Student: How does a binder grip a surface that mixes greasy side chains with both kinds of charge? The target is a phosphopantetheine-binding protein from Myxococcia, and the binder is a nanobody, each numbered sequentially along the chain shown.

Target: MDEQTIFEAIRRNVLALVPEIPAEQIALDCTLSDLGLNSIDRAEVIVLVMEQLAVSVPVHEFHRGNTIATLVEVIRRYT

Starting nanobody: QVQLVESGGGLVQAGGSLRLSCAASGRTISNLIMAWFRQAPGKEREFVAAVDLFGDTDYADSVKGRFTISRDNAKNTVFLQMNSLKPEDTAVYYCAALEFIFSGGRVRLTRYWGQGTQVTVSS

Structure prediction before any mutation:
């Protein structure tokens, strides 16, 4: 699964939860926390992405400090 | 199943403090995101604070600097220390737990709620 497919899944689900975020602010070098997502929002995005992409990632891989680029890399590793 | 029981609510003067406790049973909380929400009469339930599996915390802007969430995995309990209370903090406070469920190659996020504890801040 390519990185762009994973990135678009993250972006789509972030916008679903917080539609007021300008889509251009969702960048690879941002964390989800930088975009204003709390721990519950971040968990929900991650679960939705894993479900939509049919991947299973151990939850210990997901930290507050992960950039979107790191999230893409982590998710790809379990594809 | 996780059962959550809140305690420590009550009546307090503005400027005062309260400490809420949330005792969990049925499962350990070490793998759960633990959170507090509140609901004032006629309003929607709103996020207050959360602590994740790694101990990282998040707060609503309205309580940041005044409230502190903590977890004690050994006691299977989550706390909310509320300082500098204001009348607008008056609400029923709910403890919540969020669990990642892995079954059949799928992942889901399940939410458990306590029954709530009333906090009333008089002016």
């Amino acid at each position: 699964m390519d990185e762009q497919t994973i990135f678009e899944a993250i972006r789509r689900n972030v916008l679903a939860l917080v539609p007021e975020i300008p889509a251009e602010q969702i960048a690879l070098d941002c964390t989800l926390s930088d975009l204003g997502l709390n721990s519950i929002d971040r968990a929900e995005v991650i679960v939705l992405v894993m479900e939509q992409l049919a991947v299973s990632v151990p939850v210990h891989e997901f930290h507050r400090g992960n950039t979107i680029a790191t999230l893409v890399e982590v998710i790809r590793r379990y594809t | 199943q996780v059962q959550l029981v809140e305690s420590g609510g009550g009546l307090v003067q503005a400027g005062g403090s309260l400490r809420l406790s949330c005792a969990a049973s049925g499962r350990t909380i070490s793998n759960l995101i633990m959170a507090w929400f509140r609901q004032a009469p006629g309003k929607e339930r709103e996020f207050v604070a959360a602590v994740d599996l790694f101990g990282d915390t998040d707060y609503a802007d309205s309580v940041k600097g005044r409230f502190t969430i903590s977890r004690d995995n050994a006691k299977n309990t989550v706390f909310l220390q509320m300082n500098s209370l204001k009348p607008e903090d008056t609400a029923v406070y709910y403890c919540a737990a969020l669990e990642f469920i892995f079954s059949g190659g799928r992942v889901r996020l399940t939410r458990y709620w306590g029954q709530g504890t009333q906090v009333t801040v008089s002016s």

Tutor: It has to bury the greasy parts without stranding the charges. All structures and effects here come from comparing computed models, not from measurement.

Student: Binder R108, in CDR3, only grazes target V47. Does R108S gain or lose affinity?

Tutor: Neither; predicted affinity is about unchanged. Serine also just brushes V47, suggesting a peripheral position. The starting design remains the running best.

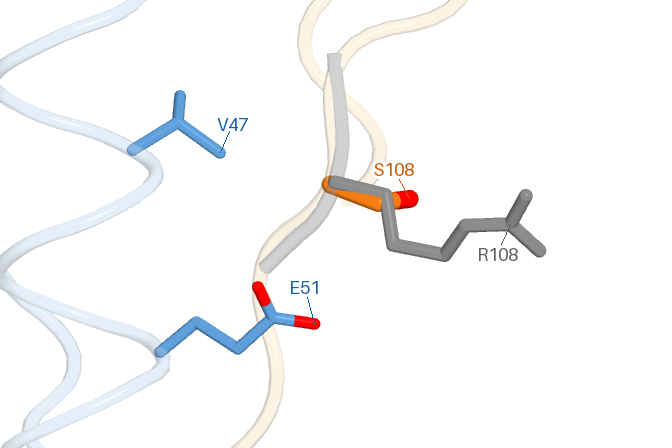
R108S near target V47 and E51, with the old side chain gray, the new one orange and target residues blue. Each close-up shows one of several predicted models, with close polar atoms joined by dashes; a bond that most other predictions lack is treated as absent in the text.

Student: Binder I33, in CDR1, lightly touches target S39, I40 and A43. Would I33M compromise the hold?

Tutor: Yes, the predicted hold weakens, and the binder cannot be placed reliably. Such light contacts don't explain the loss.

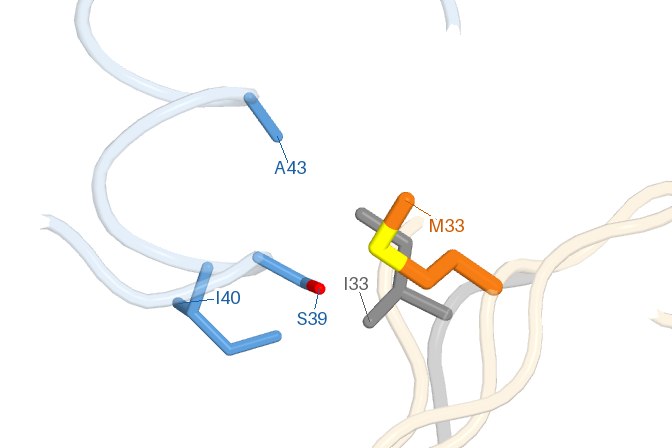
I33M beside target S39, I40 and A43.

Student: In CDR3, binder L109 rests against target A43, E44 and V47. Is L109V worth pursuing?

Tutor: No, it is predicted to bind far worse, with no dependable binding geometry. Valine may be too short to reach that helix.

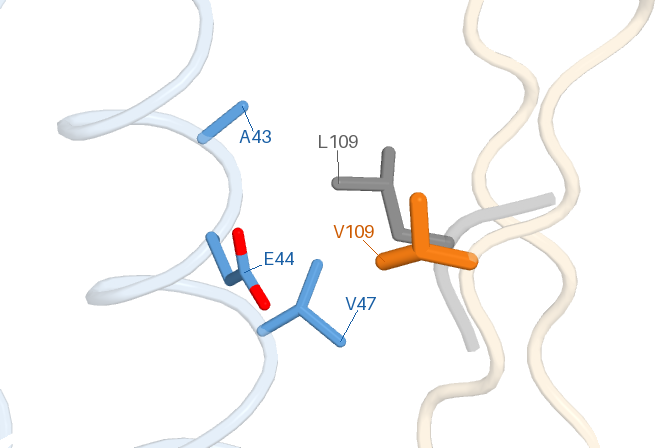
L109V overlaid on the earlier pose, with target A43, E44 and V47.

Student: In CDR2, binder D52 grazes target S39 and R42. Binder D58 touches target N38, hydrogen-bonds to S39 and forms salt bridges with R42 and R64. Does D52R/D58V make the binder stick better?

Tutor: No, predicted binding is much worse, and its placement is uncertain. Removing acids and adding a positive charge near target arginines is plausibly unfavorable, though the substitutions can't be judged separately.

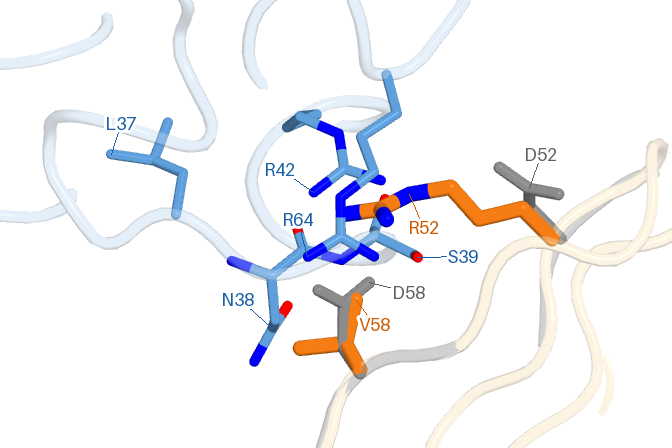
D52R/D58V overlaid on the earlier pose, with target S39, R42 and R64.

Student: Is D58Y, replacing only that salt-bridging aspartate, an upgrade over the running best?

Tutor: No, it is a large predicted downgrade, again without a trustworthy complex. A bulky neutral ring probably cannot replace a compact carboxylate between arginines.

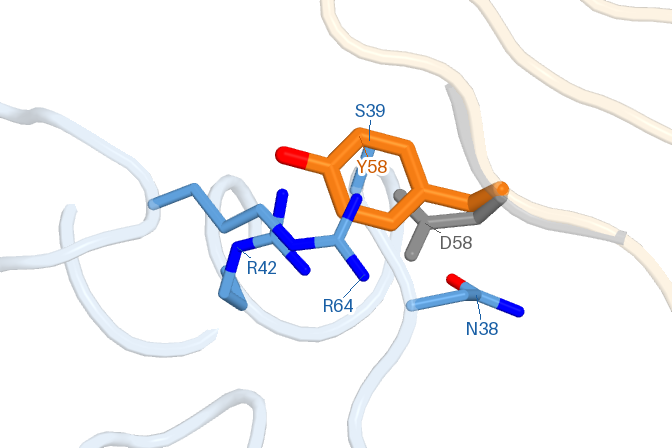
D58Y overlaid on the earlier pose, with target N38, S39, R42 and R64.

Student: Binder L98, in CDR3, leans on target I40. Does L98F gain or lose affinity?

Tutor: It gains a great deal of predicted affinity and becomes the running best. Phenylalanine keeps the I40 contact, although binder L109 loses target V47. The broader ring probably buries I40 more fully, alongside binder framework residues F37 and F47.

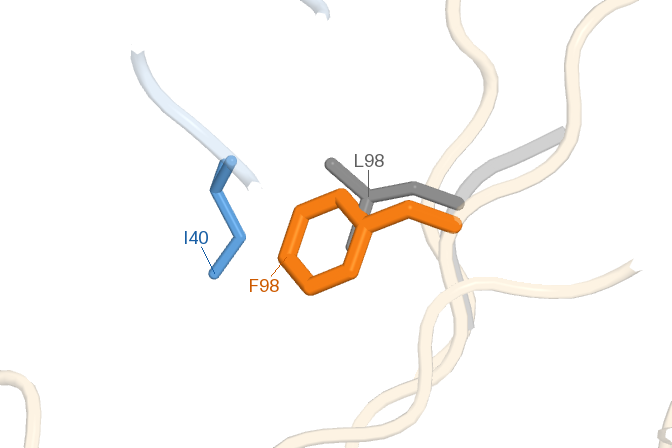
L98F beside target I40.

Student: Binder F54, in CDR2, lies against target H60 and H63, while binder D58 bridges target R42 and R64. Would F54Y/D58E compromise the hold?

Tutor: Yes, severely, in the prediction. Tyrosine only skims the histidines, and glutamate keeps R42 but loses R64. Binder R106 also loses its salt bridge to target E51, and binder V107 leaves target V47. Charge alone may not suffice at 58, but either substitution could be responsible.

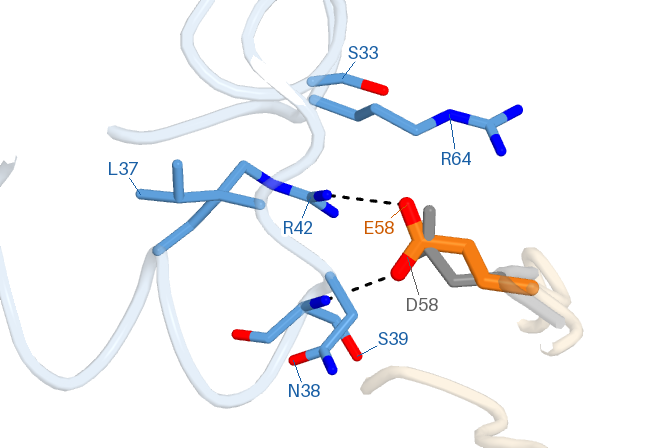
D58E with target N38, S39, R42 and R64.

Student: Binder I33 now sits against target S39. Is I33D worth pursuing?

Tutor: No, modelled binding is far worse, with no convincing placement. As methionine also fares poorly, isoleucine's branched, nonpolar shape may matter, perhaps by supporting neighboring loops.

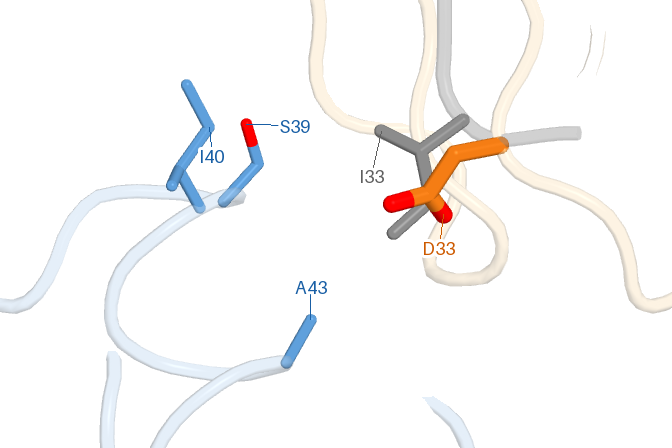
I33D beside target S39, I40 and A43.

Student: Binder F100, in CDR3, covers target A43, V47 and V59. Does F100I help it stick?

Tutor: Yes, predicted binding improves, so this joins L98F in the running best. Isoleucine gives up A43 but keeps both valines. Binder F102 gains target M50 and S56, and binder L109 gains target E44, so the smaller residue may let the loop settle closer.

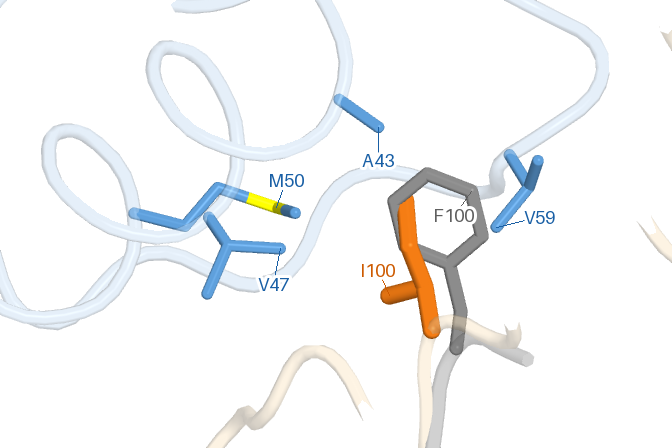
F100I among target A43, V47, M50 and V59.

Student: Binder I33 meets target S39, and V107, in CDR3, touches target V47, M50 and E51, with a backbone hydrogen bond to E51. Is I33W/V107N an upgrade?

Tutor: No, it is a steep predicted downgrade. Tryptophan reaches S39, I40 and A43, while asparagine adds a hydrogen bond to E51 but loses V47. Binder F37 and F47 come off target I40, and F102 off M50. The new contacts seem to cost hydrophobic burial, though neither substitution is isolated.

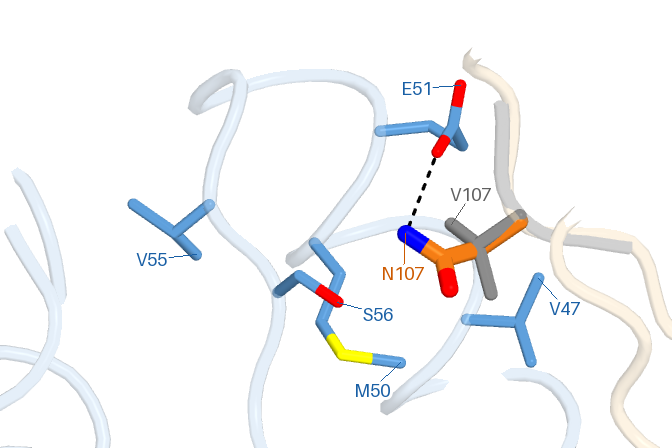
V107N with target V47, M50 and E51.

Student: In CDR3, binder F102 contacts target M50 and S56, and R106 forms a salt bridge with target E51. Does F102Y/R106H gain or lose affinity?

Tutor: Neither, by prediction, so the running best stands. Tyrosine hydrogen-bonds to the target backbone at V57 and V59, and histidine to E51. These gains may be offset by the lost salt bridge, and by binder I100 leaving V59 and V107 loosening against E51.

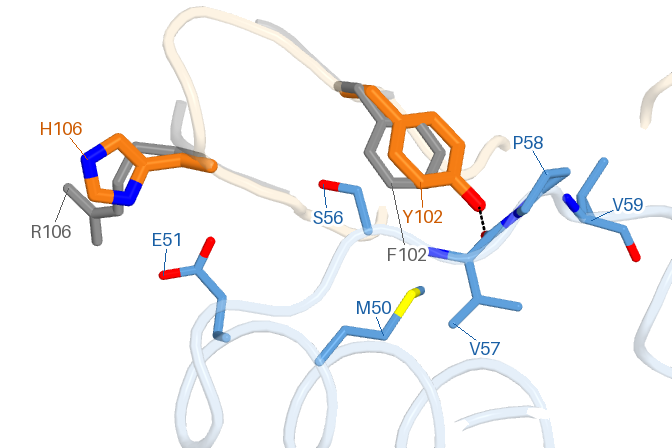
F102Y/R106H with target M50, E51, V57 and V59.

Student: Binder L109 currently lies against target A43 and E44. Would L109Y compromise the hold?

Tutor: Yes, the expected hold is much weaker. Tyrosine touches V47 instead, and both the R106 salt bridge and the V107 backbone bond to target E51 disappear. With valine apparently too short and tyrosine too bulky, leucine seems the closest fit.

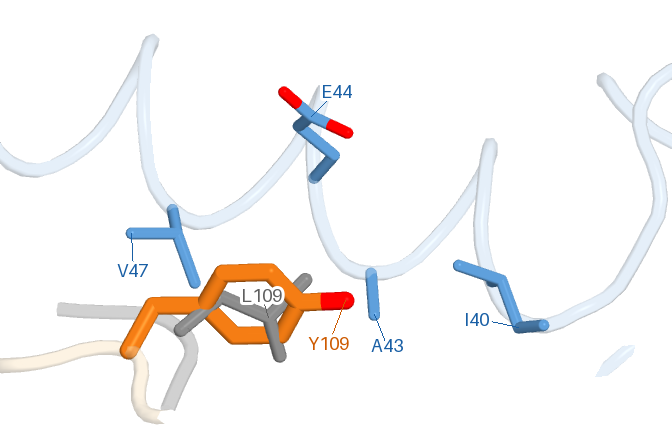
L109Y with target A43, E44 and V47.

Student: Binder I100 spans target V47 and V59. Is I100L worth pursuing?

Tutor: No, it is predicted to bind far worse. Leucine keeps V59 but loses V47. Binder T57 gains a backbone bond to target R64, yet CDR3 loosens against target S56 and E51. These residues are isomers, so the position of the branch probably matters.

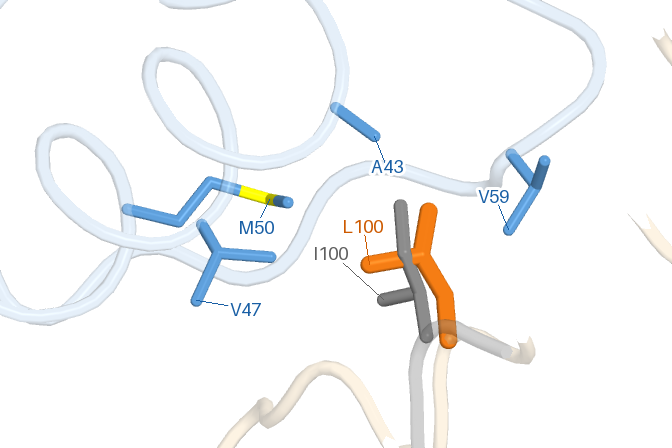
I100L with target V47 and V59.

Student: In CDR2, binder F54 rests on target H60 and H63, and T57 grazes target R64. Does F54H/T57P make it stick better?

Tutor: Yes, modelled binding improves, and both substitutions enter the running best. Histidine keeps the ring contacts while hydrogen-bonding to target H63 and the backbone of H60 and F62. Proline still just brushes R64, and binder A50 gains target I40. A polar ring may suit this edge, and proline may stiffen CDR2; the credit can't be divided.

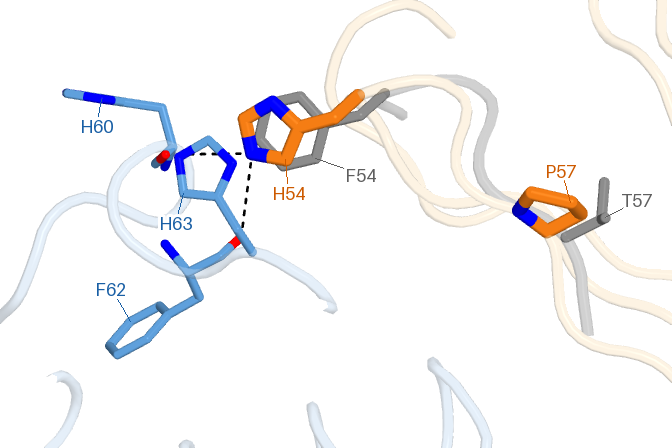
F54H/T57P with target H60, F62 and H63.

Student: Binder R106 pairs with target E51, and V107 meets target V47, M50 and E51. Is R106Y/V107I an upgrade?

Tutor: No, it is a predicted sideways move and isn't kept. Tyrosine hardly reaches E51, while isoleucine preserves valine's contacts. Either the salt bridge is dispensable or isoleucine compensates for it.

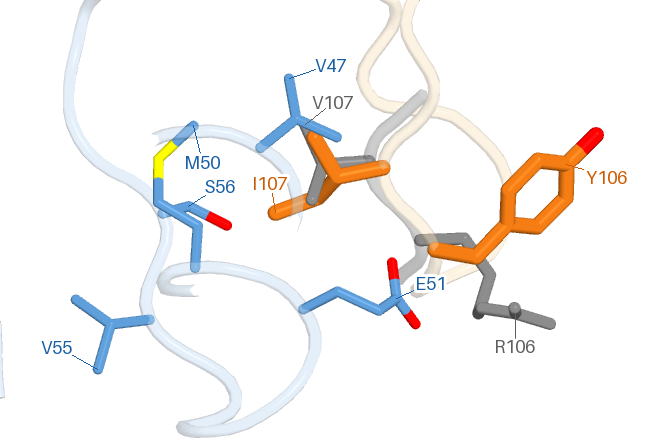
R106Y/V107I with target V47, M50 and E51.

Student: Binder D58 still bridges target R42 and R64, and R106 target E51. Does D58H/R106Y gain or lose affinity?

Tutor: It loses heavily in the prediction, and no reliable arrangement emerges. Since R106Y is tolerated alongside V107I, the likelier cause is the missing aspartate, though this candidate doesn't isolate it.

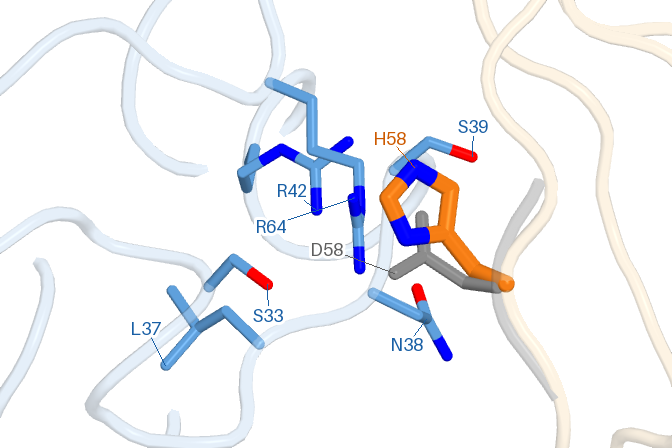
D58H overlaid on the earlier pose, with target S39, R42 and R64.

Student: With binder R106 on target E51, and V107 on V47, M50 and E51, would R106W/V107L compromise the hold?

Tutor: Yes, the computed hold weakens. Tryptophan only skims E51. Leucine keeps M50 and the backbone bond but loses V47, and binder F102 leaves target M50 and S56. Position 107 may prefer branching near the backbone, as in valine and isoleucine, though tryptophan could also be responsible.

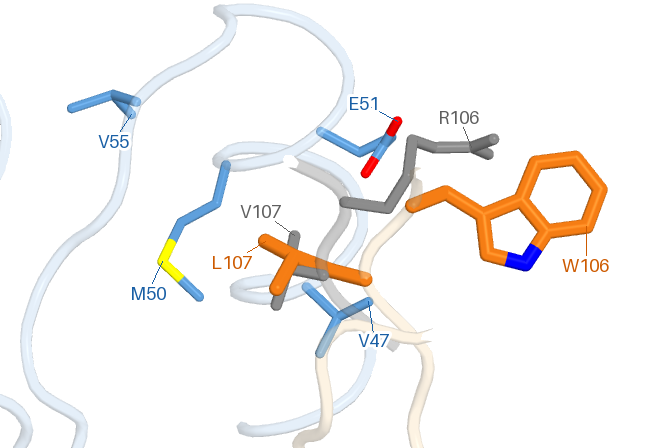
R106W/V107L with target V47, M50 and E51.

Student: Binder R108 still just brushes target V47. Is R108I worth pursuing?

Tutor: Not for binding, which is predicted to stay about level. Isoleucine likewise only grazes V47; binder A50 slips off target I40, and V107 loosens against E51. As with serine, this side chain seems to contribute little.

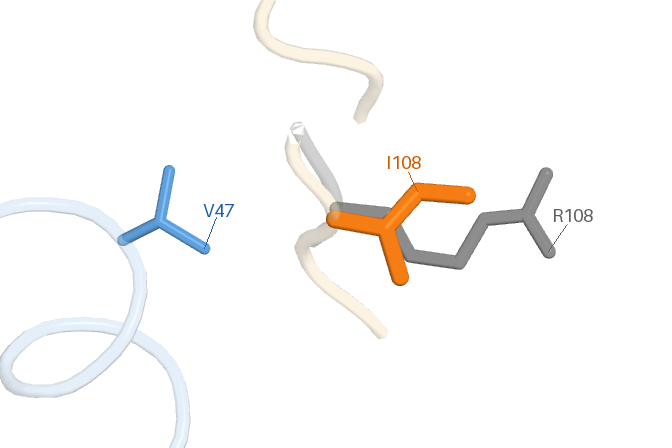
R108I near target V47.

Student: Which design is best overall, and what does this target want?

Tutor: The F54H/T57P/L98F/F100I design is predicted to bind far better than the start, with a confidently modelled interface.

Final nanobody: QVQLVESGGGLVQAGGSLRLSCAASGRTISNLIMAWFRQAPGKEREFVAAVDLHGDPDYADSVKGRFTISRDNAKNTVFLQMNSLKPEDTAVYYCAAFEIIFSGGRVRLTRYWGQGTQVTVSS

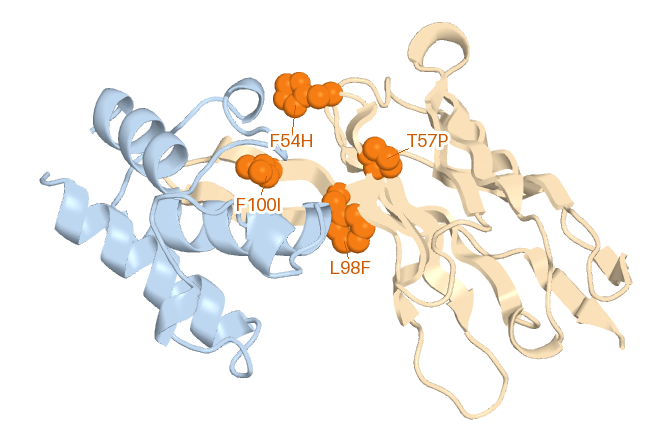
The final complex, target pale blue and binder pale orange, with side chains that differ from the start as orange spheres.

Tutor: The predictions favor closely fitted hydrophobic residues on the binder: phenylalanine at 98, joining F37 and F47 around target I40; isoleucine at 100 across target V47 and V59; and leucine at 109 against target A43 and E44. Binder 107 appears suited to valine or isoleucine against target V47 and M50.

For the polar parts, they favor aspartate at binder 58, between target R42 and R64, and histidine at 54 beside target H60 and H63, seen only together with proline at 57. Binder 108 is tolerant, and 102 and 106 accept some paired substitutions without gain.

They argue against replacing binder D58 or I33, resizing L109, or moving the branch at 100. Extra hydrogen bonds seem a poor trade when they come with less cover over the target's hydrophobic side chains.